Scientist: How does a small protein grip a surface that mixes acidic side chains, aromatic rings and an exposed strand edge? That is the problem posed by this site on ThsB, a TIR-like protein of the bacterial Thoeris defense system.

The target sequence is: MAYRNKTYVIFDGDNDMWAYARMKGWKALKNIDFNFIDAHDLKPLTKQAKSEDYIKGRLSERLKNAKQVIVLVGEKTKNLYRFVRWEIQQSINLDLPIVVANLNKEREIDGVLCPAILKGANAMHISFRMKMIKHALDDWPPYYKSSVDKSESNNWRYKESVYKNLGLND

The starting minibinder is: SLYEFMRERGIKARTVSEAIEGLAEEVRRGRLSGRERREVERWIRDLERVLRRKMREIIEPPE

Co-folded model of the target and the binder:
């Protein structure tokens, strides 16, 4: 199958790189084109390219090419106002389907750790589990685009039976 | 006939979403006649309808 789903990944690059690396290494997710842009890696060779506006321009170019977004929520994610919060805002403005994976394995929105901008943003909140991420990234984006009314302001979740059927009630 | 088309084109799908993806890729490749393209697009819409029914049964807003 030659399916390519350009998926923009948003997370705390300082504390949660382990989670991104794990996600990229999972065999079930090998057909997903994960696109993460570490702002530290965007430091160009010219002096003019060190500005925050330049970095945001480069992130915006990559985000405009994405078909869906996954946000990895860890302990410090909500405190990252410069780039992470901005990336989430742009994702919402572009009407991109957003999946939120809780690194602490919470199966719904984490009221303490979730970045405030995602509350009521019609994102799908899931546990950071391989089979659940694959399930959500397969099904949520087409459903979001065809069926979710933009006047709604929900924090979507899957019923517990989905996790059971995937064998995740260990 | 949908099943036969997928077999002929080597589209291996275990889920409705995978079938939608495979069919959409065939449309993007641009190798379909006008009749074939319309038929594949109709199948995609039908599968999307199935996906919506499935999703509405398994997702929810929290209180």
């Amino acid at each position: 199958m030659a399916y390519r789903n350009k998926t923009y990944v948003i997370f705390d690059g300082d504390n949660d790189m382990w989670a991104y690396a794990r996600m990229k290494g999972w065999k079930a997710l090998k057909n997903i084109d994960f696109n993460f842009i570490d702002a530290h890696d965007l430091k160009p060779l010219t002096k003019q390219a060190k500005s925050e506006d330049y970095i945001k321009g480069r992130l915006s170019e990559r985000l405009k090419n994405a078909k869906q977004v996954i946000v990895l929520v860890g302990e410090k994610t909500k405190n990252l106002y410069r780039f992470v919060r901005w990336e989430i805002q742009q994702s919402i403005n572009l009407d991109l389907p957003i999946v939120v994976a809780n690194l602490n394995k919470e199966r719904e929105i984490d009221g303490v750790l979730c970045p405030a901008i995602l509350k009521g943003a019609n994102a799908m909140h899931i546990s950071f589990r391989m089979k659940m991420i694959k399930h959500a990234l397969d099904d949520w984006p087409p459903y979001y685009k065809s069926s979710v009314d933009k006047s709604e302001s929900n924090n979507w979740r899957y019923k517990e039976s989905v996790y059971k059927n995937l064998g995740l009630n260990d | 006939s949908l099943y036969e088309f997928m077999r002929e084109r080597g589209i291996k799908a275990r889920t409705v979403s995978e079938a939608i993806e495979g069919l959409a890729e065939e449309v993007r490749r641009g190798r379909l006649s006008g009749r074939e393209r319309r038929e594949v697009e109709r199948w995609i819409r039908d599968l999307e309808r199935v996906l919506r029914r499935k999703m509405r049964e398994i997702i929810e807003p929290p209180e």

Colleague: Its third helix lies against the target's D139 and Y143, then leads into a short strand that pairs with the target's R157. Every structure and binding outcome here is computed, not measured.

Scientist: The first candidate swaps P62→A, near the binder's end. What happens?

Colleague: It scores above the start and becomes the baseline. Alanine keeps proline's contact with the target's N155 and adds a backbone hydrogen bond to it. Proline lacks an amide hydrogen, so replacing it plausibly extends the strand pairing.

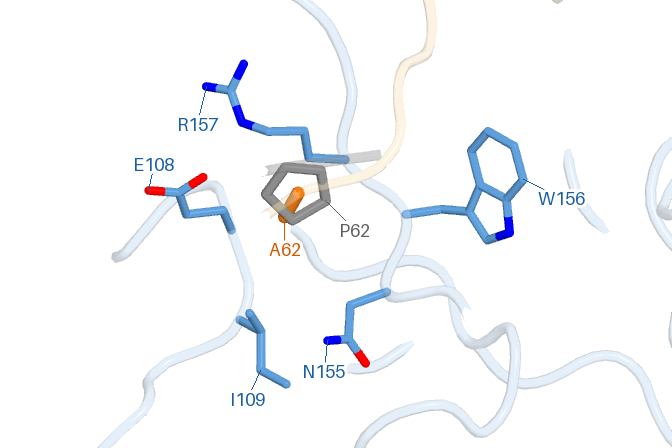
P62→A near the target's N155 and W156, with the old side chain gray, the new one orange and target residues blue. Dashes in these pictures mark polar contacts in a single prediction; the description keeps to bonds found in a majority of the models.

Scientist: What about M55→L/E60→D/P61→E?

Colleague: That is far less likely to bind, by the model, which cannot place it reliably. In the baseline, M55 nestles among the target's D139, W140, Y143 and Y158, E60 forms a salt bridge with its R157, and P61 rests against its W156. This candidate cannot tell us which swap matters.

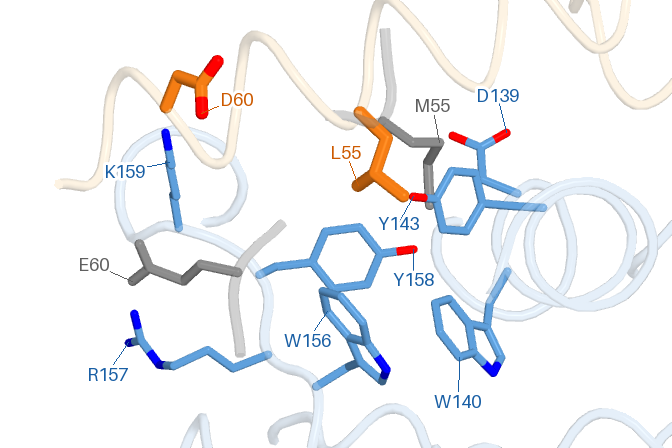
M55→L and E60→D, overlaid on the earlier pose near the target's Y143 and R157.

Scientist: And R28→Q/E60→W/A62→Y?

Colleague: It scores far below the baseline, with no dependable binding geometry. It removes a possible repulsion from the target's K67, but also the acid that pairs with R157. Two bulky rings might crowd the strand, though the effects are inseparable.

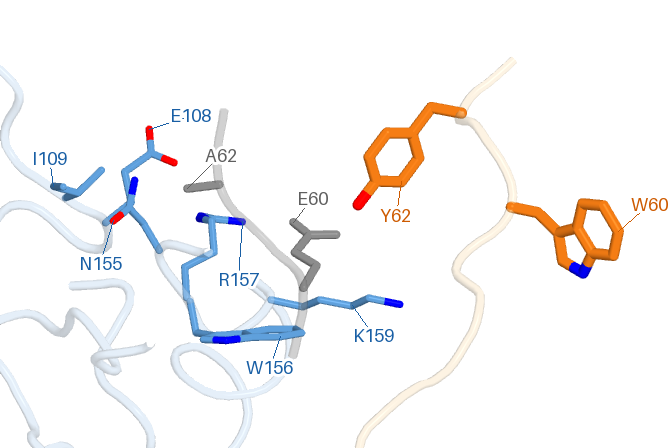
A62→Y and E60→W, overlaid on the earlier pose near the target's N155 and R157.

Scientist: How does M55→L fare alone?

Colleague: It is predicted to bind much more weakly, and its placement is uncertain. Leucine is also hydrophobic, but shorter and branched, so the target's aromatic cluster may need methionine's flexible reach. This swap could suffice to explain the earlier triple containing it.

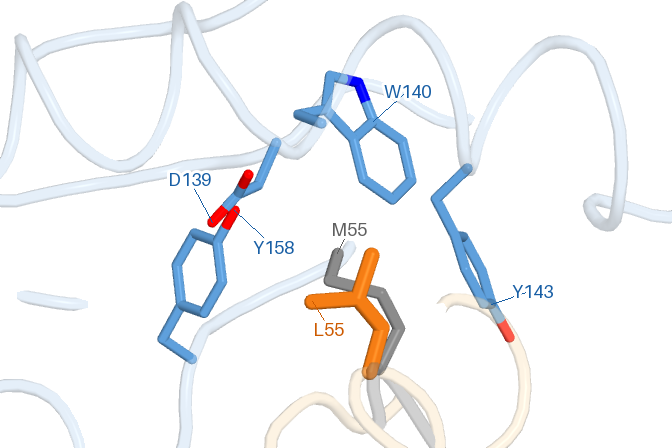
M55→L beside the target's W140, Y143 and Y158.

Scientist: Next door, R56→V?

Colleague: The score falls far below the baseline, and no reliable arrangement emerges. R56 only grazes the target's Y143, so contacts don't explain it. Valine's poor fit to helices might contribute.

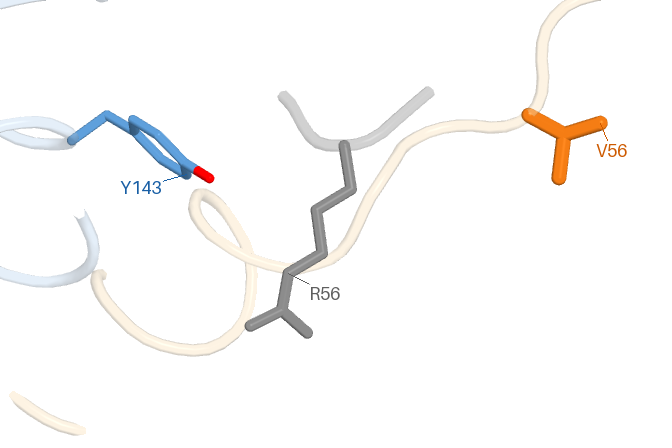
R56→V, overlaid on the earlier pose near the target's Y143.

Scientist: What comes of K54→E/M55→H/P61→T?

Colleague: Predicted binding is much weaker. E54 gives up lysine's salt bridge to the target's D139. H55 hydrogen-bonds to D139 but loses the target's W140 and Y158, while T61 keeps proline's contacts. Lost charge pairing and poorer packing are both suspects.

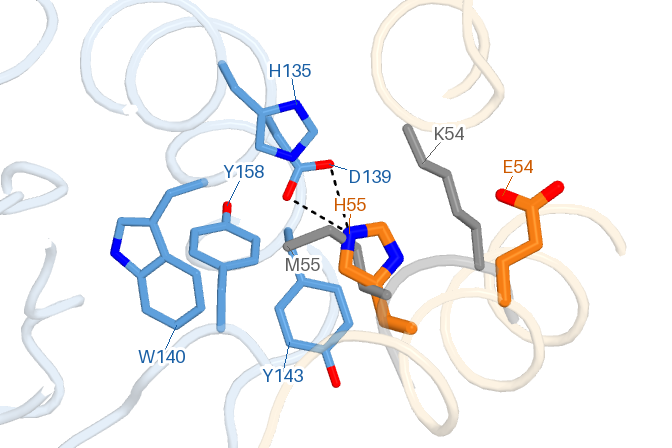
M55→H and K54→E near the target's D139, W140 and Y143.

Scientist: And I58→Y?

Colleague: By the model, it is much less likely to bind, and has no trustworthy docked position. I58 sits against the target's Y158 and V162, with a backbone hydrogen bond to K159. Tyrosine may be too bulky there.

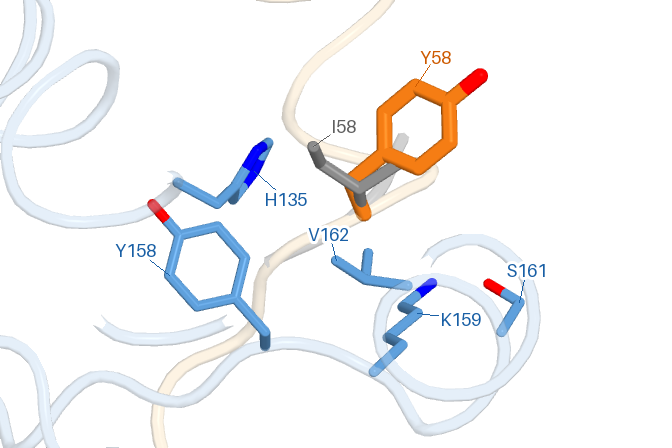
I58→Y beside the target's Y158, K159 and V162.

Scientist: In the binder's second helix, E21→M?

Colleague: It scores about level with the baseline. Glutamate skims the target's N-terminal residues, and methionine merely brushes N5 and D138.

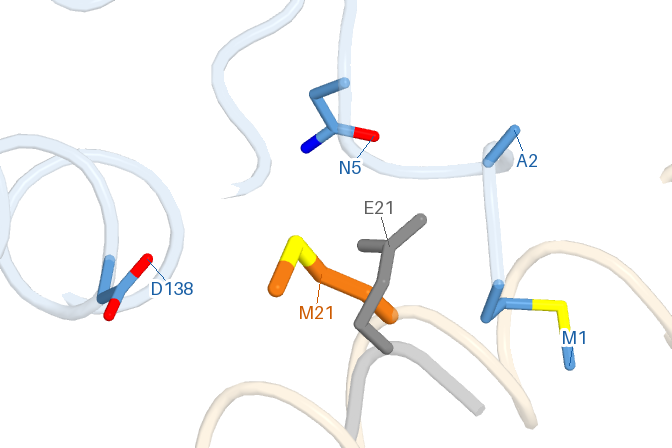
E21→M near the target's N5 and D138.

Scientist: What does T15→N do?

Colleague: Predicted binding is essentially unchanged, so the baseline stands. In this loop, asparagine turns a glancing contact with the target's D138 into a hydrogen bond. An exposed bond may gain little over bonding with water.

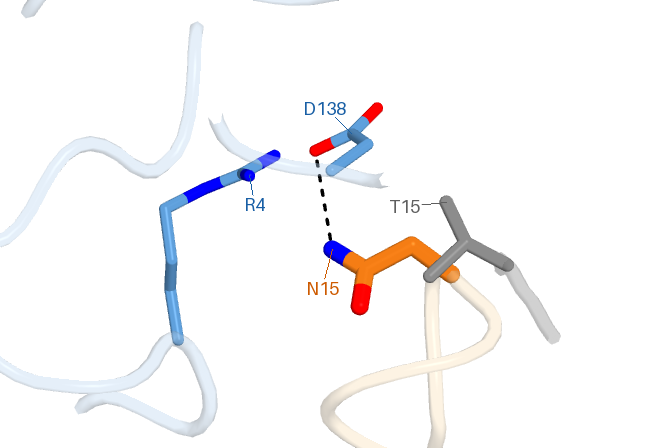
T15→N near the target's R4 and D138, with the old binder overlaid on the new pose.

Scientist: How about E21→M/I58→E/A62→G?

Colleague: It is predicted to bind more tightly, and all three swaps enter the baseline. M21 now leans on the target's Y3, and G62 retains the backbone bond to N155. E58 keeps isoleucine's contacts and adds a hydrogen bond to the target's H135, despite lying near the acidic D139. E21→M alone was neutral, but no single swap can take the credit.

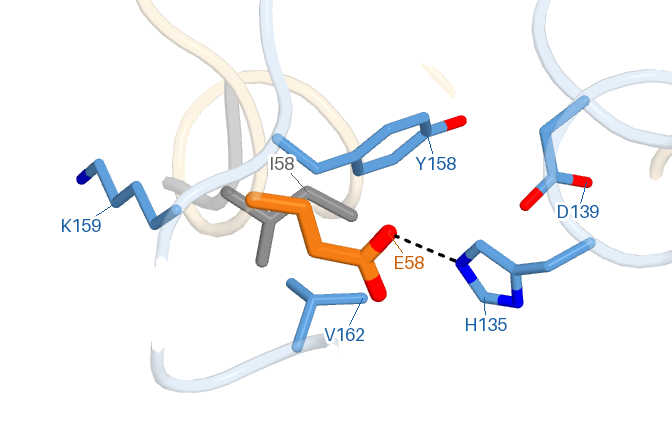
I58→E among the target's H135, D139, Y158 and V162.

Scientist: And I59→E, in the binder's strand?

Colleague: That scores far below the new baseline, without a credible docking. I59 fits among the target's M124, Y143, W156 and Y158. Burying a charge in that hydrophobic patch is probably costly.

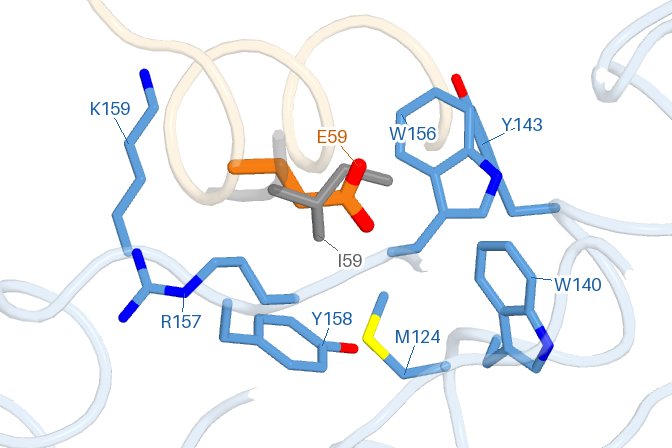
I59→E, overlaid on the earlier pose among the target's M124, Y143, W156 and Y158.

Scientist: What about E58→N?

Colleague: The model makes it far less likely to bind. Asparagine keeps the backbone bond but loses the target's H135 and Y158. Since isoleucine managed without the H135 bond and tyrosine fared badly, this position seems to need enough reach to meet Y158 without excess bulk.

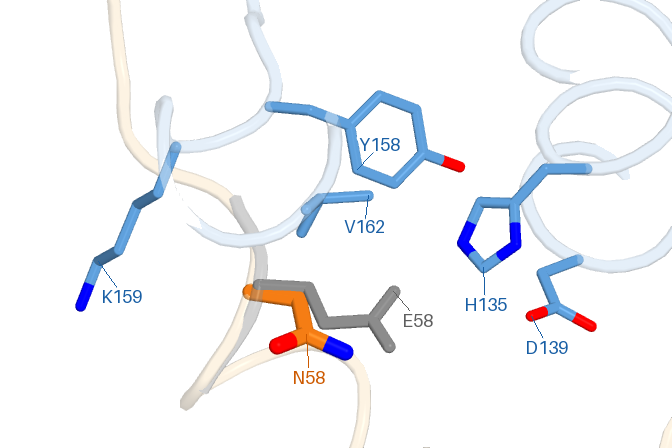
E58→N near the target's H135, Y158 and V162.

Scientist: Back in the second helix, E18→A?

Colleague: It is predicted to bind far more weakly. Alanine removes an acid near the target's D138, but the binder shifts and its S17 loses a hydrogen bond to the target's D139. E18 may help position the helix, though its baseline contacts don't show how.

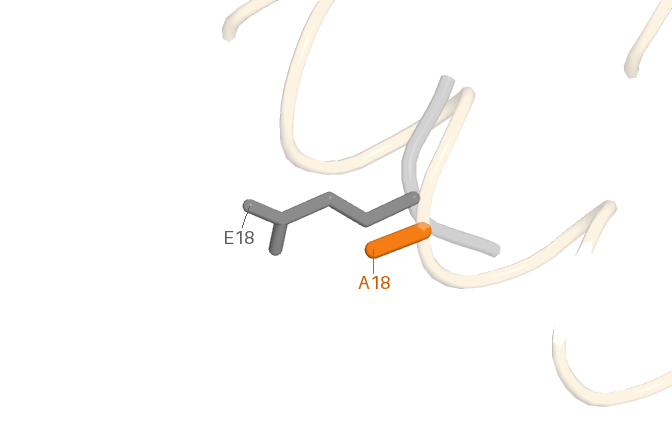
E18→A, with the old binder overlaid on the new pose and no target residue close enough to draw.

Scientist: And L51→R, in the third helix?

Colleague: This candidate scores above the baseline and replaces it. Arginine keeps leucine's contacts with the target's D139 and P142, though not Y143, and its charge plausibly suits the acidic surroundings. Elsewhere, the binder's E18 gains salt bridges to the target's R4 and K134, while K54 loses its bridge to D139, so the benefit may be indirect.

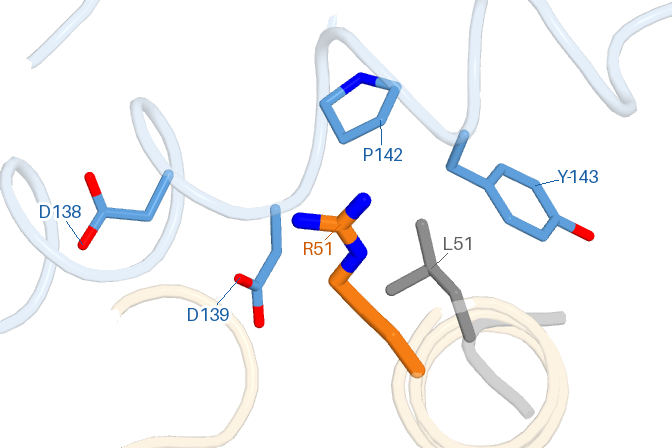
L51→R beside the target's D138, D139 and P142.

Scientist: What follows from K54→R?

Colleague: It is about as likely to bind, by the model. K54 now only brushes the target's H135, and arginine finds no lasting partner.

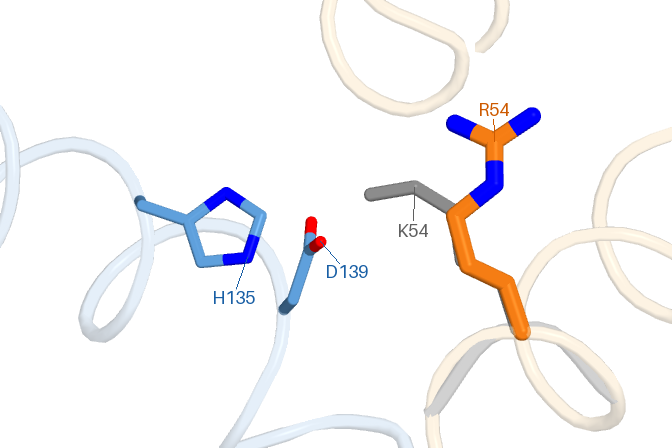
K54→R near the target's H135 and D139.

Scientist: At the binder's tip, E63→Q?

Colleague: The score hardly moves. Glutamate's faint contacts with the target's E108 and N155 give way to a hydrogen bond to N155 involving the backbone. A mobile chain end may gain little from it.

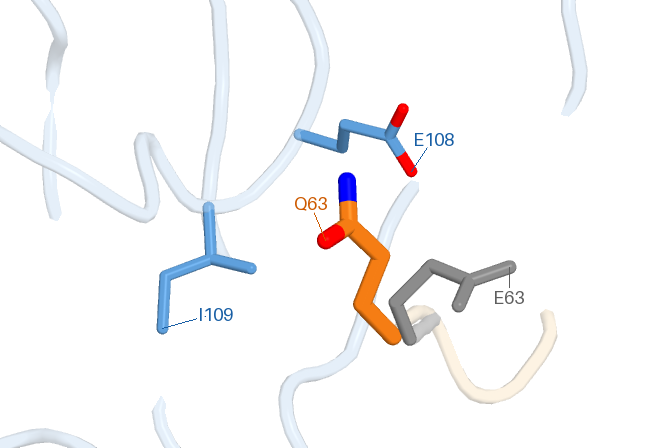
E63→Q near the target's E108 and I109.

Scientist: And E60→K?

Colleague: Much weaker binding is predicted. The salt bridge and backbone pairing with the target's R157 disappear, and lysine pairs with its D139 instead. Repulsion from the target's R157 and K159 probably displaces the strand.

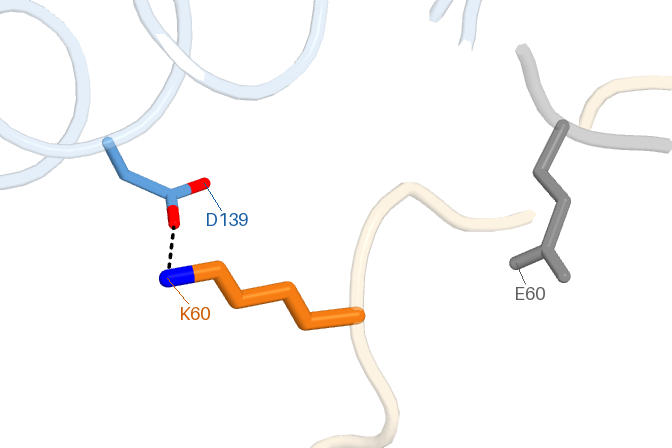
E60→K near the target's D139, with the old binder overlaid on the new pose.

Scientist: How does R52→E/E57→Q/P61→N do?

Colleague: It scores below the baseline. E52 gains a hydrogen bond to the target's S147 and N61 one to N154, while Q57 keeps the backbone bond to K159. However, the binder's E18 and M21 lose their hold on the target's R4, which may outweigh those gains. No swap is singled out.

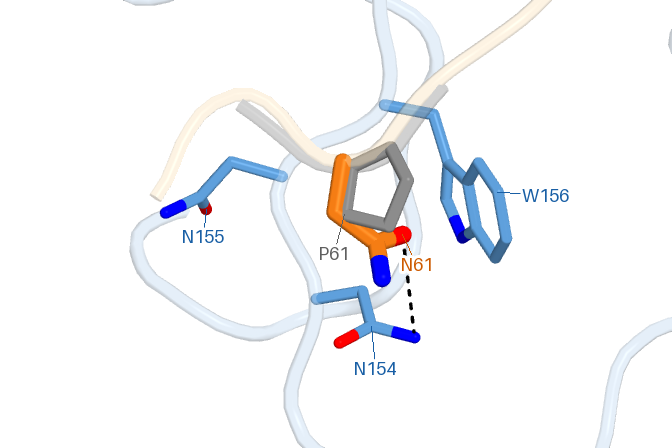
P61→N beside the target's N154 and W156.

Scientist: And R14→L?

Colleague: Predicted binding stays about the same, so it is not adopted. Neither side chain in this binder loop makes steady contact with the target.

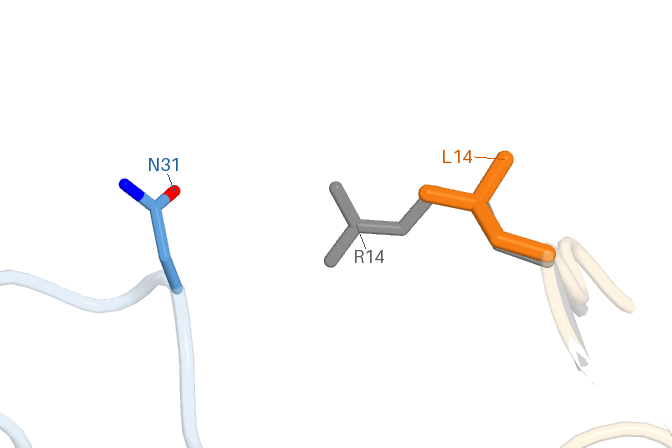
R14→L near the target's N31.

Scientist: Which design comes out best overall?

Colleague: The one carrying E21→M/L51→R/I58→E/P62→G. It scores far above the start, with a confidently predicted interface.

Its sequence is: SLYEFMRERGIKARTVSEAIMGLAEEVRRGRLSGRERREVERWIRDLERVRRRKMREEIEPGE

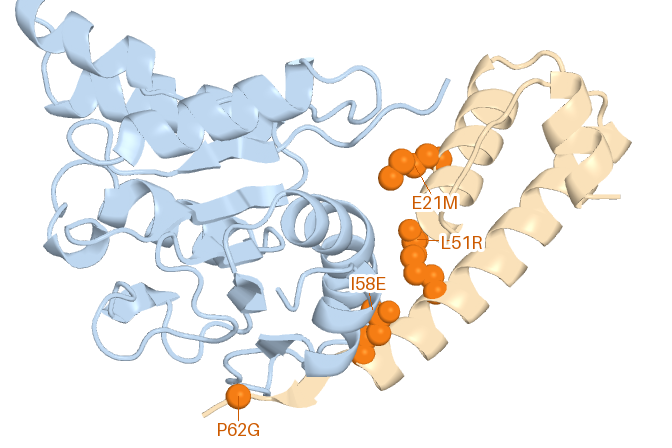
The final complex, with the target pale blue, the binder pale orange and side chains that differ from the start as orange spheres.

Scientist: So what does this target want from a binder?

Colleague: The predictions favor methionine at binder position 55 and a hydrophobic residue at 59, set into the target's W140, Y143 and Y158. They favor a strand paired along the target's N155 to K159, with glutamate at 60 facing R157 and alanine or glycine at 62. Position 58 takes isoleucine or glutamate, and is disfavored as tyrosine or asparagine. Around the target's acidic D138 and D139, the favored arrangement has arginine at 51, S17 hydrogen-bonding, and E18 reaching the target's R4 and K134.

They argue against leucine at 55, valine at 56, alanine at 18, a buried charge at 59 and a reversed charge at 60. Extra hydrogen bonds at the rim bring little predicted gain.